# Changing a minibinder against a bacterial glycosidase

The target is a bacterial glycosidase.

Target sequence: MNKKVHSLKIIRYSKNPLLTKENVPFGVNSIFNPGAVKYNGKYILLCRVEMPIGRSSFVIAESADGYNFKVSSIPVLTPEDHKDFYDYVNWGIEDARITQIENKFYITYTGYSKYQPIVMLAETSNFADFKIHGPISEPSNKDCALFPEKIDGYYWKVDRPSAENRRDIWISKSADLVHWGGYKVLLEPEKGTWETDKIGSSSNPVRTKKGWLMLYHGVRSFGTGSIYKLGVVLLDLEKPWIVKGKSKEPILSPDKVYERIGDVNNVIFSNGWIIEENGDVKIYYSGGDTNVCLAETNVEYLISLCK

Starting binder sequence: MSRLERILRRFLRVVPYFSESEARYAFRFVKRRMDRDNFSPEEMRTLLELVEALWKQAKELEKK

Structure prediction before any mutation:
């Protein structure tokens, strides 16, 4: 094996998928689209599970090494937990991103209902008990991720509102995580490329010495479906609405059978990643909306792609 | 009305005859396609009606 080639690229874990429905200790249709964070020395995934009735809830998967995960025995957050907000999530809660800000973990996720997708906010200190703050966007909106610290006195988020055929990544700010404003378009799909039809945020922003690094996804649609791929973007540290650079080509595209075939074919989608102190990167992603997978790389390589 | 919207409207009319398993499968399938594919505003309105009908059908039959 050529280790130098692996260290300069993005390498799929040889034992993918990490998790499938067979790894869940109760009946589910699928497990996928996890948010990811380190907590108390452990790797934590907040995974979407589609319950037998066809709507999603969240489970926790824990690991000491980031490779071998044990899934919780019951869901940790469900639509029924939402009380007065139930009508905004009664078709499911989906695609969590986890952002640690100081001593709290904030969870941004999609609430699905007849009102269309909206962005929900919750917080936890232990991934067992969740305080649900409710909607932080109007419909239709999804793919929200928070920045892990205040910038110029404000909290910041990216999300992906939908208007007609426009699906651009937007950025906005808030003094309190609840009231959002100062909206700007952050990134538009580059026409004629792999992302030509739509984009959205993927794994949450992380500070690096060169800027805020985050993953995004791009989509090319054709008559019978769409192809979802990942890209990476670097944003200015002081002015996070300024794009310093982005990958010219996708960093990860459907190739393996567990990415090309699933509940939705030809999808690679990521909601969570962990960047270690030494710059090692674990990208947790999903193939075909049916599983949890891992790819590994390093932060310097990802930054070098953002031109 | 697009060709796809006409097909979806016909599909909507037969939802009350679905079994629980058919309603569950259709609900998850349609919702996943709404998330991943592009549809016109008219198609999206019909898809939302369809998803709501499928959800109600699956939920009612679950109680039995």
């Amino acid at each position: 094996m050529n280790k130098k080639v692996h260290s300069l690229k993005i390498i799929r874990y040889s034992k993918n998928p990490l998790l499938t429905k067979e790894n869940v200790p109760f009946g589910v249709n699928s497990i996928f689209n996890p948010g990811a964070v380190k907590y108390n020395g452990k790797y934590i995934l907040l995974c979407r599970v589609e319950m037998p009735i066809g709507r999603s809830s969240f489970v926790i998967a824990e690991s000491a090494d980031g490779y071998n995960f044990k899934v919780s025995s019951i869901p940790v957050l469900t639509p029924e937990d939402h009380k007065d907000f139930y009508d905004y999530v009664n078709w499911g809660i989906e695609d969590a991103r986890i952002t640690q800000i100081e001593n709290k973990f904030y969870i941004t996720y999609t609430g699905y209902s007849k009102y269309q997708p909206i962005v929900m906010l919750a917080e936890t200190s232990n991934f067992a008990d969740f305080k649900i703050h409710g909607p932080i966007s109007e419909p239709s909106n999804k793919d929200c991720a928070l920045f892990p610290e205040k910038i110029d006195g404000y909290y910041w988020k990216v999300d992906r509102p939908s208007a007609e055929n426009r699906r651009d990544i937007w950025i906005s700010k808030s003094a309190d995580l609840v009231h959002w404003g100062g909206y700007k378009v952050l990134l538009e799909p580059e026409k004629g490329t792999w992302e030509t039809d739509k984009i959205g945020s993927s794994s949450n922003p992380v500070r690096t010495k060169k800027g805020w690094l985050m993953l995004y996804h791009g989509v090319r649609s054709f008559g019978t479906g769409s192809i979802y791929k990942l890209g990476v973007v670097l944003l200015d540290l002081e002015k996070p609405w300024i794009v310093k650079g982005k990958s010219k080509e996708p960093i990860l595209s459907p190739d393996k059978v567990y990415e090309r075939i699933g509940d939705v074919n030809n999808v690679i989608f990521s909601n969570g990643w962990i960047i270690e102190e030494n710059g090692d990167v674990k990208i947790y992603y999903s193939g075909g909306d049916t599983n949890v997978c891992l790819a590994e790389t390093n932060v310097e390589y990802l930054i070098s792609l953002c031109k | 009305m697009s060709r796809l919207e006409r097909i979806l409207r016909r599909f909507l009319r037969v939802v009350p005859y679905f079994s629980e398993s058919e309603a569950r499968y259709a609900f998850r399938f349609v919702k996943r396609r709404m998330d991943r594919d592009n549809f016109s505003p008219e198609e999206m309105r019909t898809l939302l009606e369809l998803v709501e009908a499928l959800w109600k059908q699956a939920k009612e039959l679950e109680k039995k």

All structures and outcomes here are computed rather than measured, so every statement about binding is a prediction.

## R36→Q

The change R36→Q brings a predicted loss of affinity against the starting design, which remains the incumbent, or best design so far. R36, in the binder's second helix, lies against the target's Y228, V264 and F269 and forms a salt bridge with its D289. The backbone of R36 also hydrogen-bonds to target K198, S226 and Y228.

Glutamine, shorter and uncharged, only grazes K198, Y228 and V264. Other binder residues lose contacts too: R28 with target N29, and R32 with target S30 and F32. Arginine probably suits this site because it offers nonpolar neighbours a long stem and an acid a charged tip.

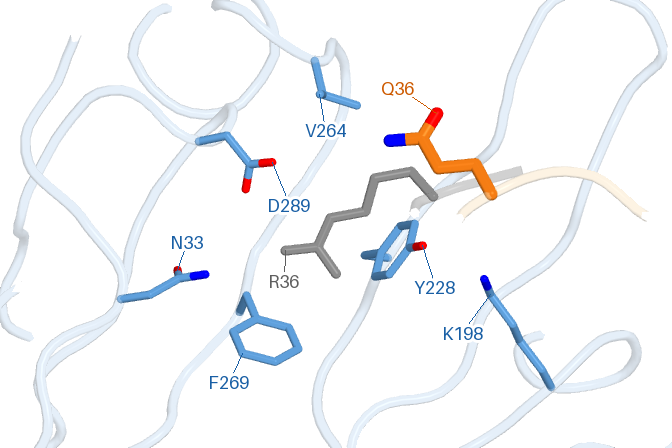
R36→Q near target Y228, V264, F269 and D289, with the old side chain gray, the new one orange and the target's residues blue. Dashes in these pictures mark polar contacts in a single prediction; a bond that most other predictions lack is treated as absent in the text.

## R36→E

With R36→E, predicted affinity goes down. Glutamate keeps only glancing contact with target K198 and Y228, and its negative charge cannot replace arginine's pairing with D289. Binder R32 also loses its contacts with target S30, F32 and the D289 backbone. New hydrogen bonds, from binder K31 to the target W91 backbone and from binder N38 to target R167, apparently do not compensate.

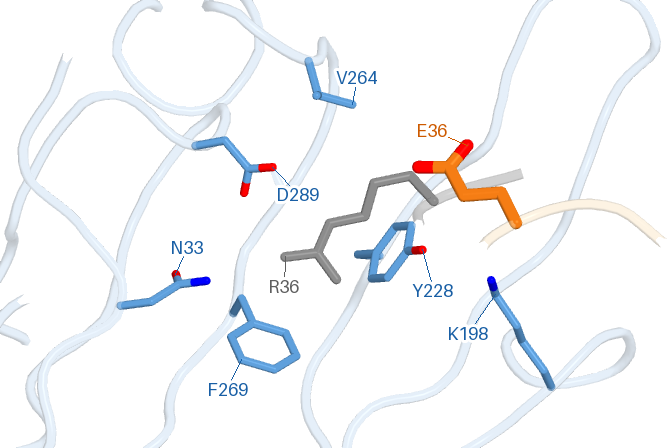
R36→E, drawn with target K198, Y228, V264, F269 and D289.

## R28→Y, D35→S, V51→Y and E52→Y

When R28→Y, D35→S, V51→Y and E52→Y are present together, the binder's hold is predicted to loosen greatly. The variant cannot be placed reliably on the target, so only the old contacts offer clues.

In the incumbent, R28 forms salt bridges with target E50 and D263, and D35 pairs with target K142. V51 and E52, in the third helix, rest against target W91. Lost charge pairs and crowding by neighbouring tyrosines are both plausible causes, but no single change can be blamed.

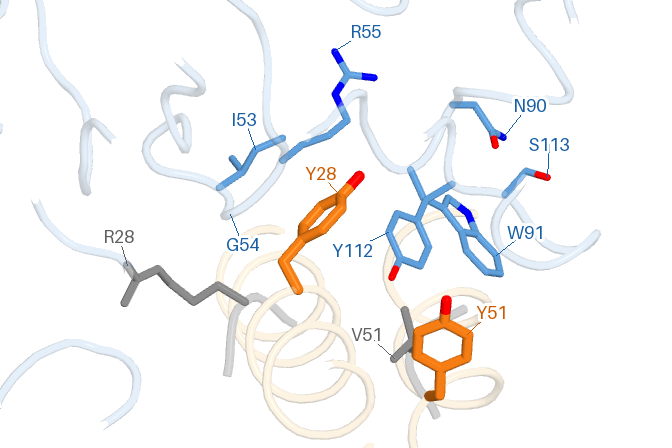
R28→Y and V51→Y, with target residues including I53, R55, W91 and Y112.

## M34→Q

The binder with M34→Q is predicted to bind more weakly than the incumbent. M34, in the second helix, leans on target Y112. Glutamine preserves that contact and adds a hydrogen bond to the same tyrosine, while binder R32 gains a salt bridge with target D289.

However, R32 loses target S30 and F32, and binder F27 loses target R55. These losses may outweigh the gains, especially as a polar group must give up bonds to water to make new ones at an interface.

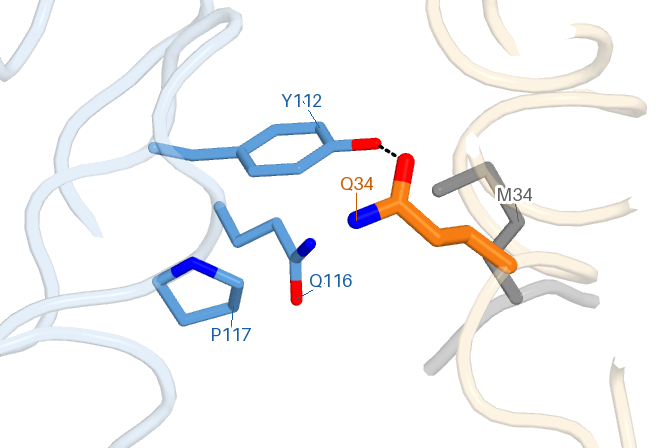
M34→Q beside target Y112, Q116 and P117.

## A58→I

The predicted effect of A58→I on binding, judged against the incumbent, is an improvement. Alanine at this third-helix position scarcely reaches target I53, whereas isoleucine settles against it. The likely benefit is that the larger side chain shields more nonpolar surface from water.

Contacts shift elsewhere as well. Binder K31 leaves both its salt bridge with target E94 and the like charge of target R48, and hydrogen-bonds to the target backbone at G54 and W91. Binder D35 no longer rests on target Y112. This variant becomes the incumbent.

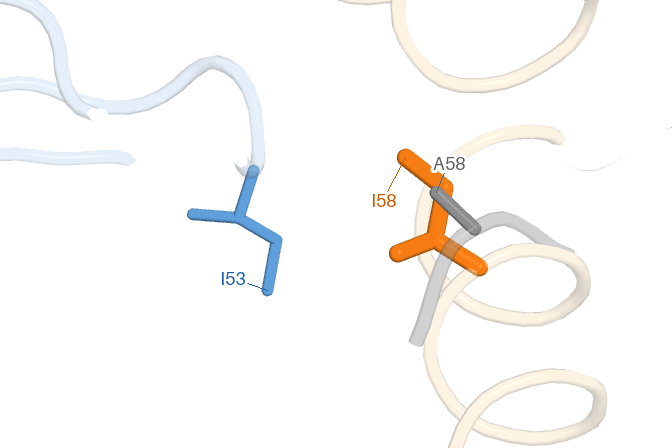
A58→I next to target I53.

## D35→S, N38→L, V51→A and E52→D

Together, D35→S, N38→L, V51→A and E52→D bring a predicted gain in affinity. Binder D35 has mixed surroundings, pairing with target K142 but lying near the negative charge of target E94. Serine removes both the attraction and the repulsion, keeping a backbone hydrogen bond to target K198 but not to Y228.

In the binder's loop, N38→L trades a hydrogen bond with target S221 for packing against target D197. The smaller A51 and D52 both still meet target W91, D52 retains target K114, and binder K31 now lies against W91 too. Relief of repulsion and better packing may each contribute, though their shares cannot be separated. All four changes are carried forward with I58.

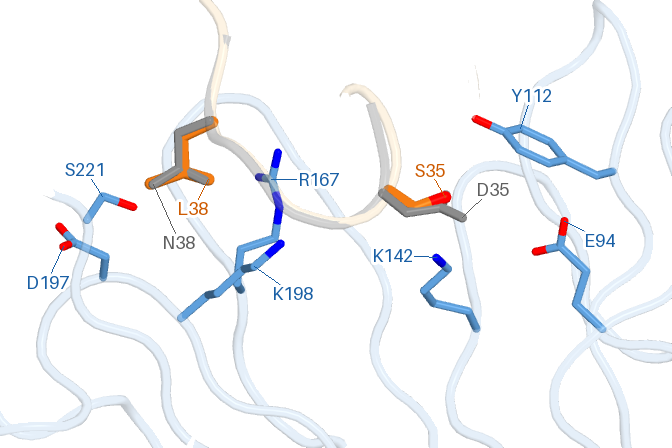
D35→S and N38→L among target E94, K142, D197, K198 and S221.

## W55→F

With W55→F, predicted affinity stays about level. The binder's tryptophan spans target I53, R55 and W91. Phenylalanine keeps W91 and picks up N90 but lets go of the others, while binder K59 comes near the like charge of target R55. A smaller aromatic ring seems adequate here without offering an advantage, so the incumbent keeps W55.

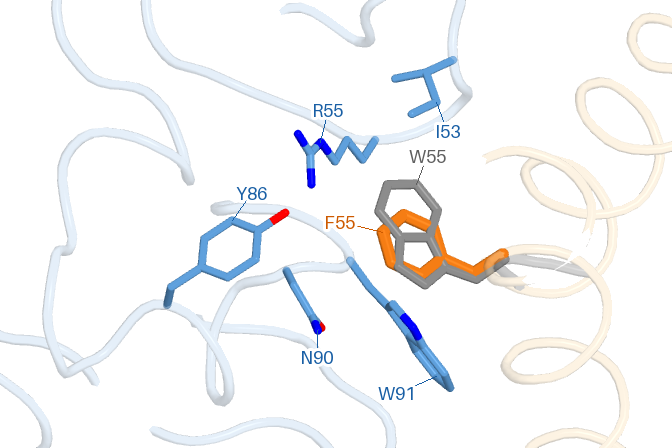
W55→F, shown with target I53, R55, N90 and W91.

## R33→N

Once R33→N is present, the binder's hold is expected to loosen sharply. R33, in the second helix, only brushes target D263 and V264, and asparagine makes no lasting contact. Elsewhere, binder K31 loses its packing with target W91, R36 its backbone bond to target Y228, and L38 its contact with target D197. Binder D37 gains salt bridges with target R167 and K198.

The direct contacts of position 33 do not explain so large a loss. Arginine may help indirectly, perhaps because it favors a helix much more than asparagine does.

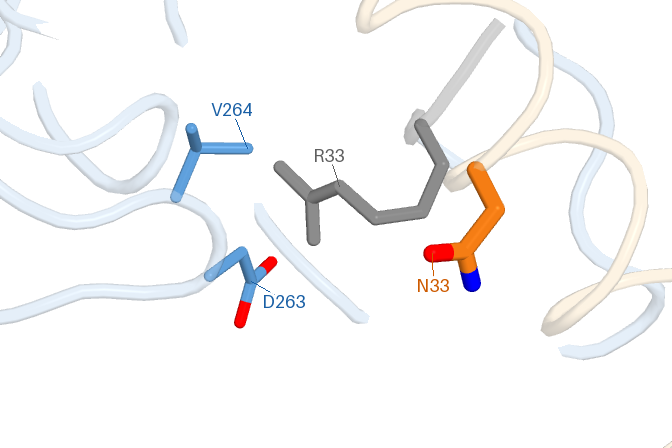
R33→N near target D263 and V264.

## R36→M

The binder with R36→M is modelled as a weaker partner than the incumbent. Methionine retains packing with target Y228 and V264, but it loses F269 and cannot form the salt bridge with D289. Binder R32 again parts from target S30, F32 and the D289 backbone. Taken with the glutamine and glutamate variants, this suggests that the site needs arginine's reach and charge as well as a flexible stem.

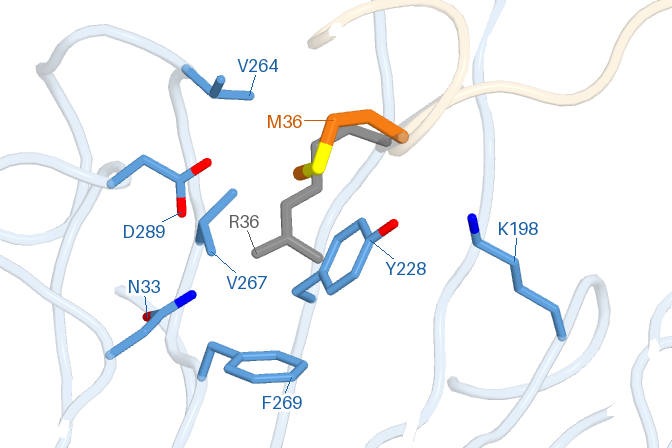
R36→M, with target residues including Y228, V264, F269 and D289.

## R24→Y, K31→I, M34→D and D52→R

The computed effect of R24→Y, K31→I, M34→D and D52→R on binding is a large reduction, and no dependable bound arrangement emerges. In the incumbent, R24 lies against target P52 and I53, K31 bonds to the target backbone at G54 and W91, and M34 skims target W91 and Y112.

Isoleucine cannot donate lysine's side-chain hydrogen bonds, aspartate tends to destabilize a helix, and arginine at binder position 52 could repel target K114. Any of these might contribute.

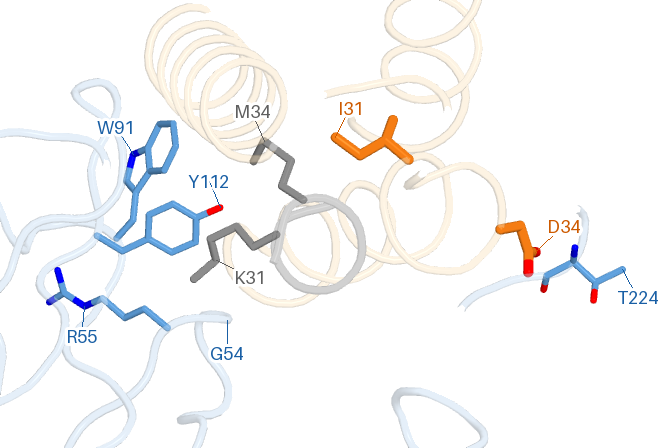
K31→I and M34→D laid onto the earlier design's pose, with target G54, W91 and Y112.

## K31→R, S35→D, P41→D and K59→Q

The combination K31→R, S35→D, P41→D and K59→Q makes little predicted difference to affinity and is not carried forward. Binder R31 stays against target W91 and Y112, exchanging lysine's bonds to the target backbone for a salt bridge with E94. Binder D35 pairs with target R48 and K142, but again sits near the like charge of E94.

In the third helix, D41 meets target E164, another acid, and Q59 remains at the fringe of target I53, which binder E62 now contacts. The new attractions may simply be offset by repulsions and lost hydrogen bonds.

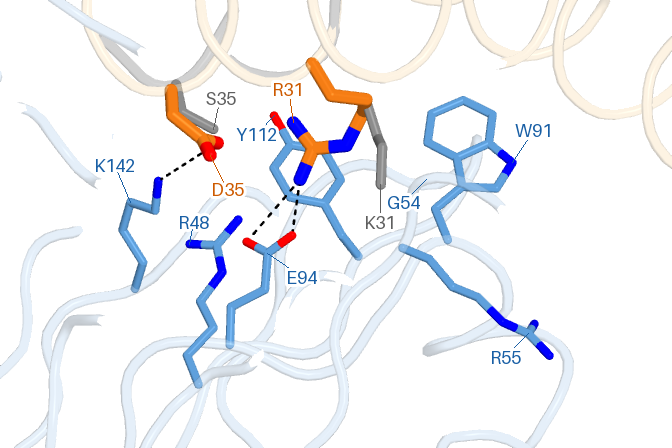
S35→D and K31→R amid target R48, W91, E94, Y112 and K142.

## R36→L, L38→V, P41→I and K59→F

With R36→L, L38→V, P41→I and K59→F, predicted affinity falls steeply. Binder L36 makes only faint contact around target Y228 and V264 and loses F269 and D289, while V38 no longer reaches target D197. The new nonpolar side chains add little, as I41 merely grazes target E164 and F59 finds no stable partner.

Binder R32 gains a salt bridge with target D289 but loses S30 and F32, and binder R28 loses target N29. The earlier single changes make the removal of R36 a likely contributor, though it need not account for the whole decline.

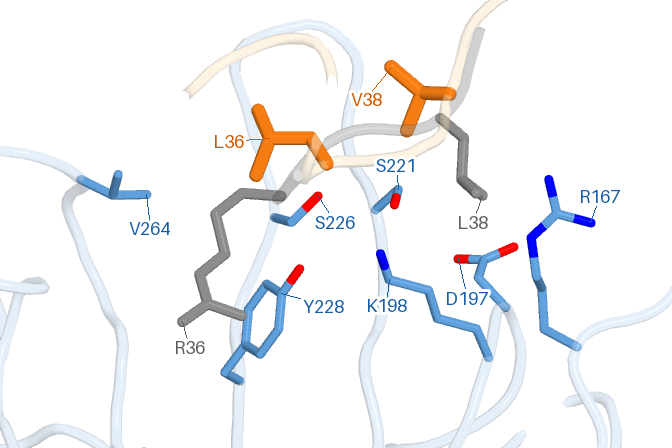
R36→L and L38→V, drawn with target D197, K198, S226, Y228 and V264.

## K31→R, R36→M, W55→A and E62→L

Given K31→R, R36→M, W55→A and E62→L, the binder's hold is predicted to weaken greatly, and its position on the target becomes uncertain. R36→M is already unfavorable alone, and alanine at binder position 55 lacks the ring that covers target I53, R55 and W91. These losses may compound each other. K31→R appears in an earlier neutral combination and binder E62 hardly meets target I53, but neither change is tested alone.

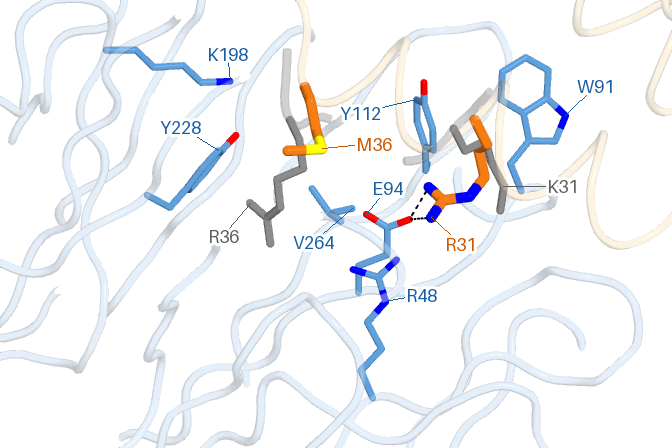
K31→R and R36→M, with target residues including W91, E94, Y228 and V264.

## R24→Q, F27→A, K31→L and R32→K

The binder with R24→Q, F27→A, K31→L and R32→K is predicted to bind far more weakly than the incumbent. Q24 keeps target I53 but loses P52, and A27 gives up phenylalanine's contacts with target G54 and W91. L31 still rests on target W91 and Y112, without lysine's hydrogen bonds.

Binder K32 preserves the salt bridges with target E50 and D263, yet loses S30, F32 and the D289 backbone. Lysine thus copies arginine's charge without the wider bonding of its flat tip. The decline probably reflects these combined losses.

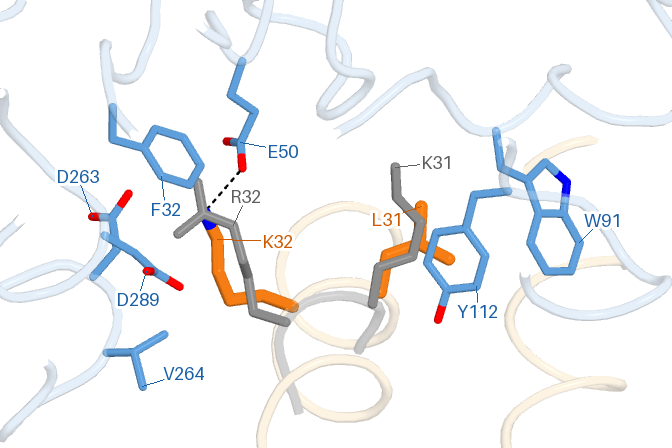
R32→K and K31→L near target F32, E50, W91, Y112 and D263.

## The best design and what the target favors

The best design carries D35→S, N38→L, V51→A, E52→D and A58→I, and is predicted to bind far better than the start.

Final binder sequence: MSRLERILRRFLRVVPYFSESEARYAFRFVKRRMSRDLFSPEEMRTLLELADALWKQIKELEKK

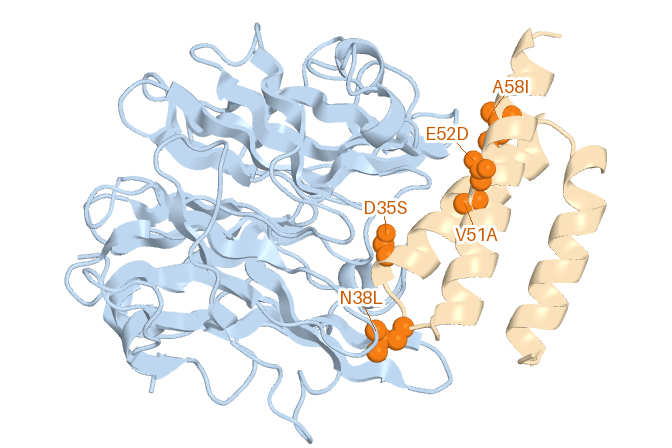
The whole final complex, with the target pale blue, the binder pale orange and side chains that differ from the start as orange spheres.

The predictions favor a second helix that presents arginines to the target's acids: R28 and R32 to E50 and D263, and R36 to D289 alongside Y228, V264 and F269. The evidence is firmest for R36, since R28 and R32 change only in groups. The contacts of R32 with target S30 and F32 also appear worth preserving, because they repeatedly vanish in poorer variants.

Around target I53 and W91, the predictions favor nonpolar cover, with isoleucine at binder position 58, an aromatic ring at 55 and probably F27. A long, positive side chain at 31 combines packing with polar bonds, and S35, L38, A51 and D52 are favored as a set.

They disfavor glutamine, glutamate or methionine at binder position 36, asparagine at 33 and glutamine at 34. Less certainly, they argue against removing the rings at 27 and 55, crowding target W91 with tyrosines, or adding a charge that meets its own kind as well as a partner.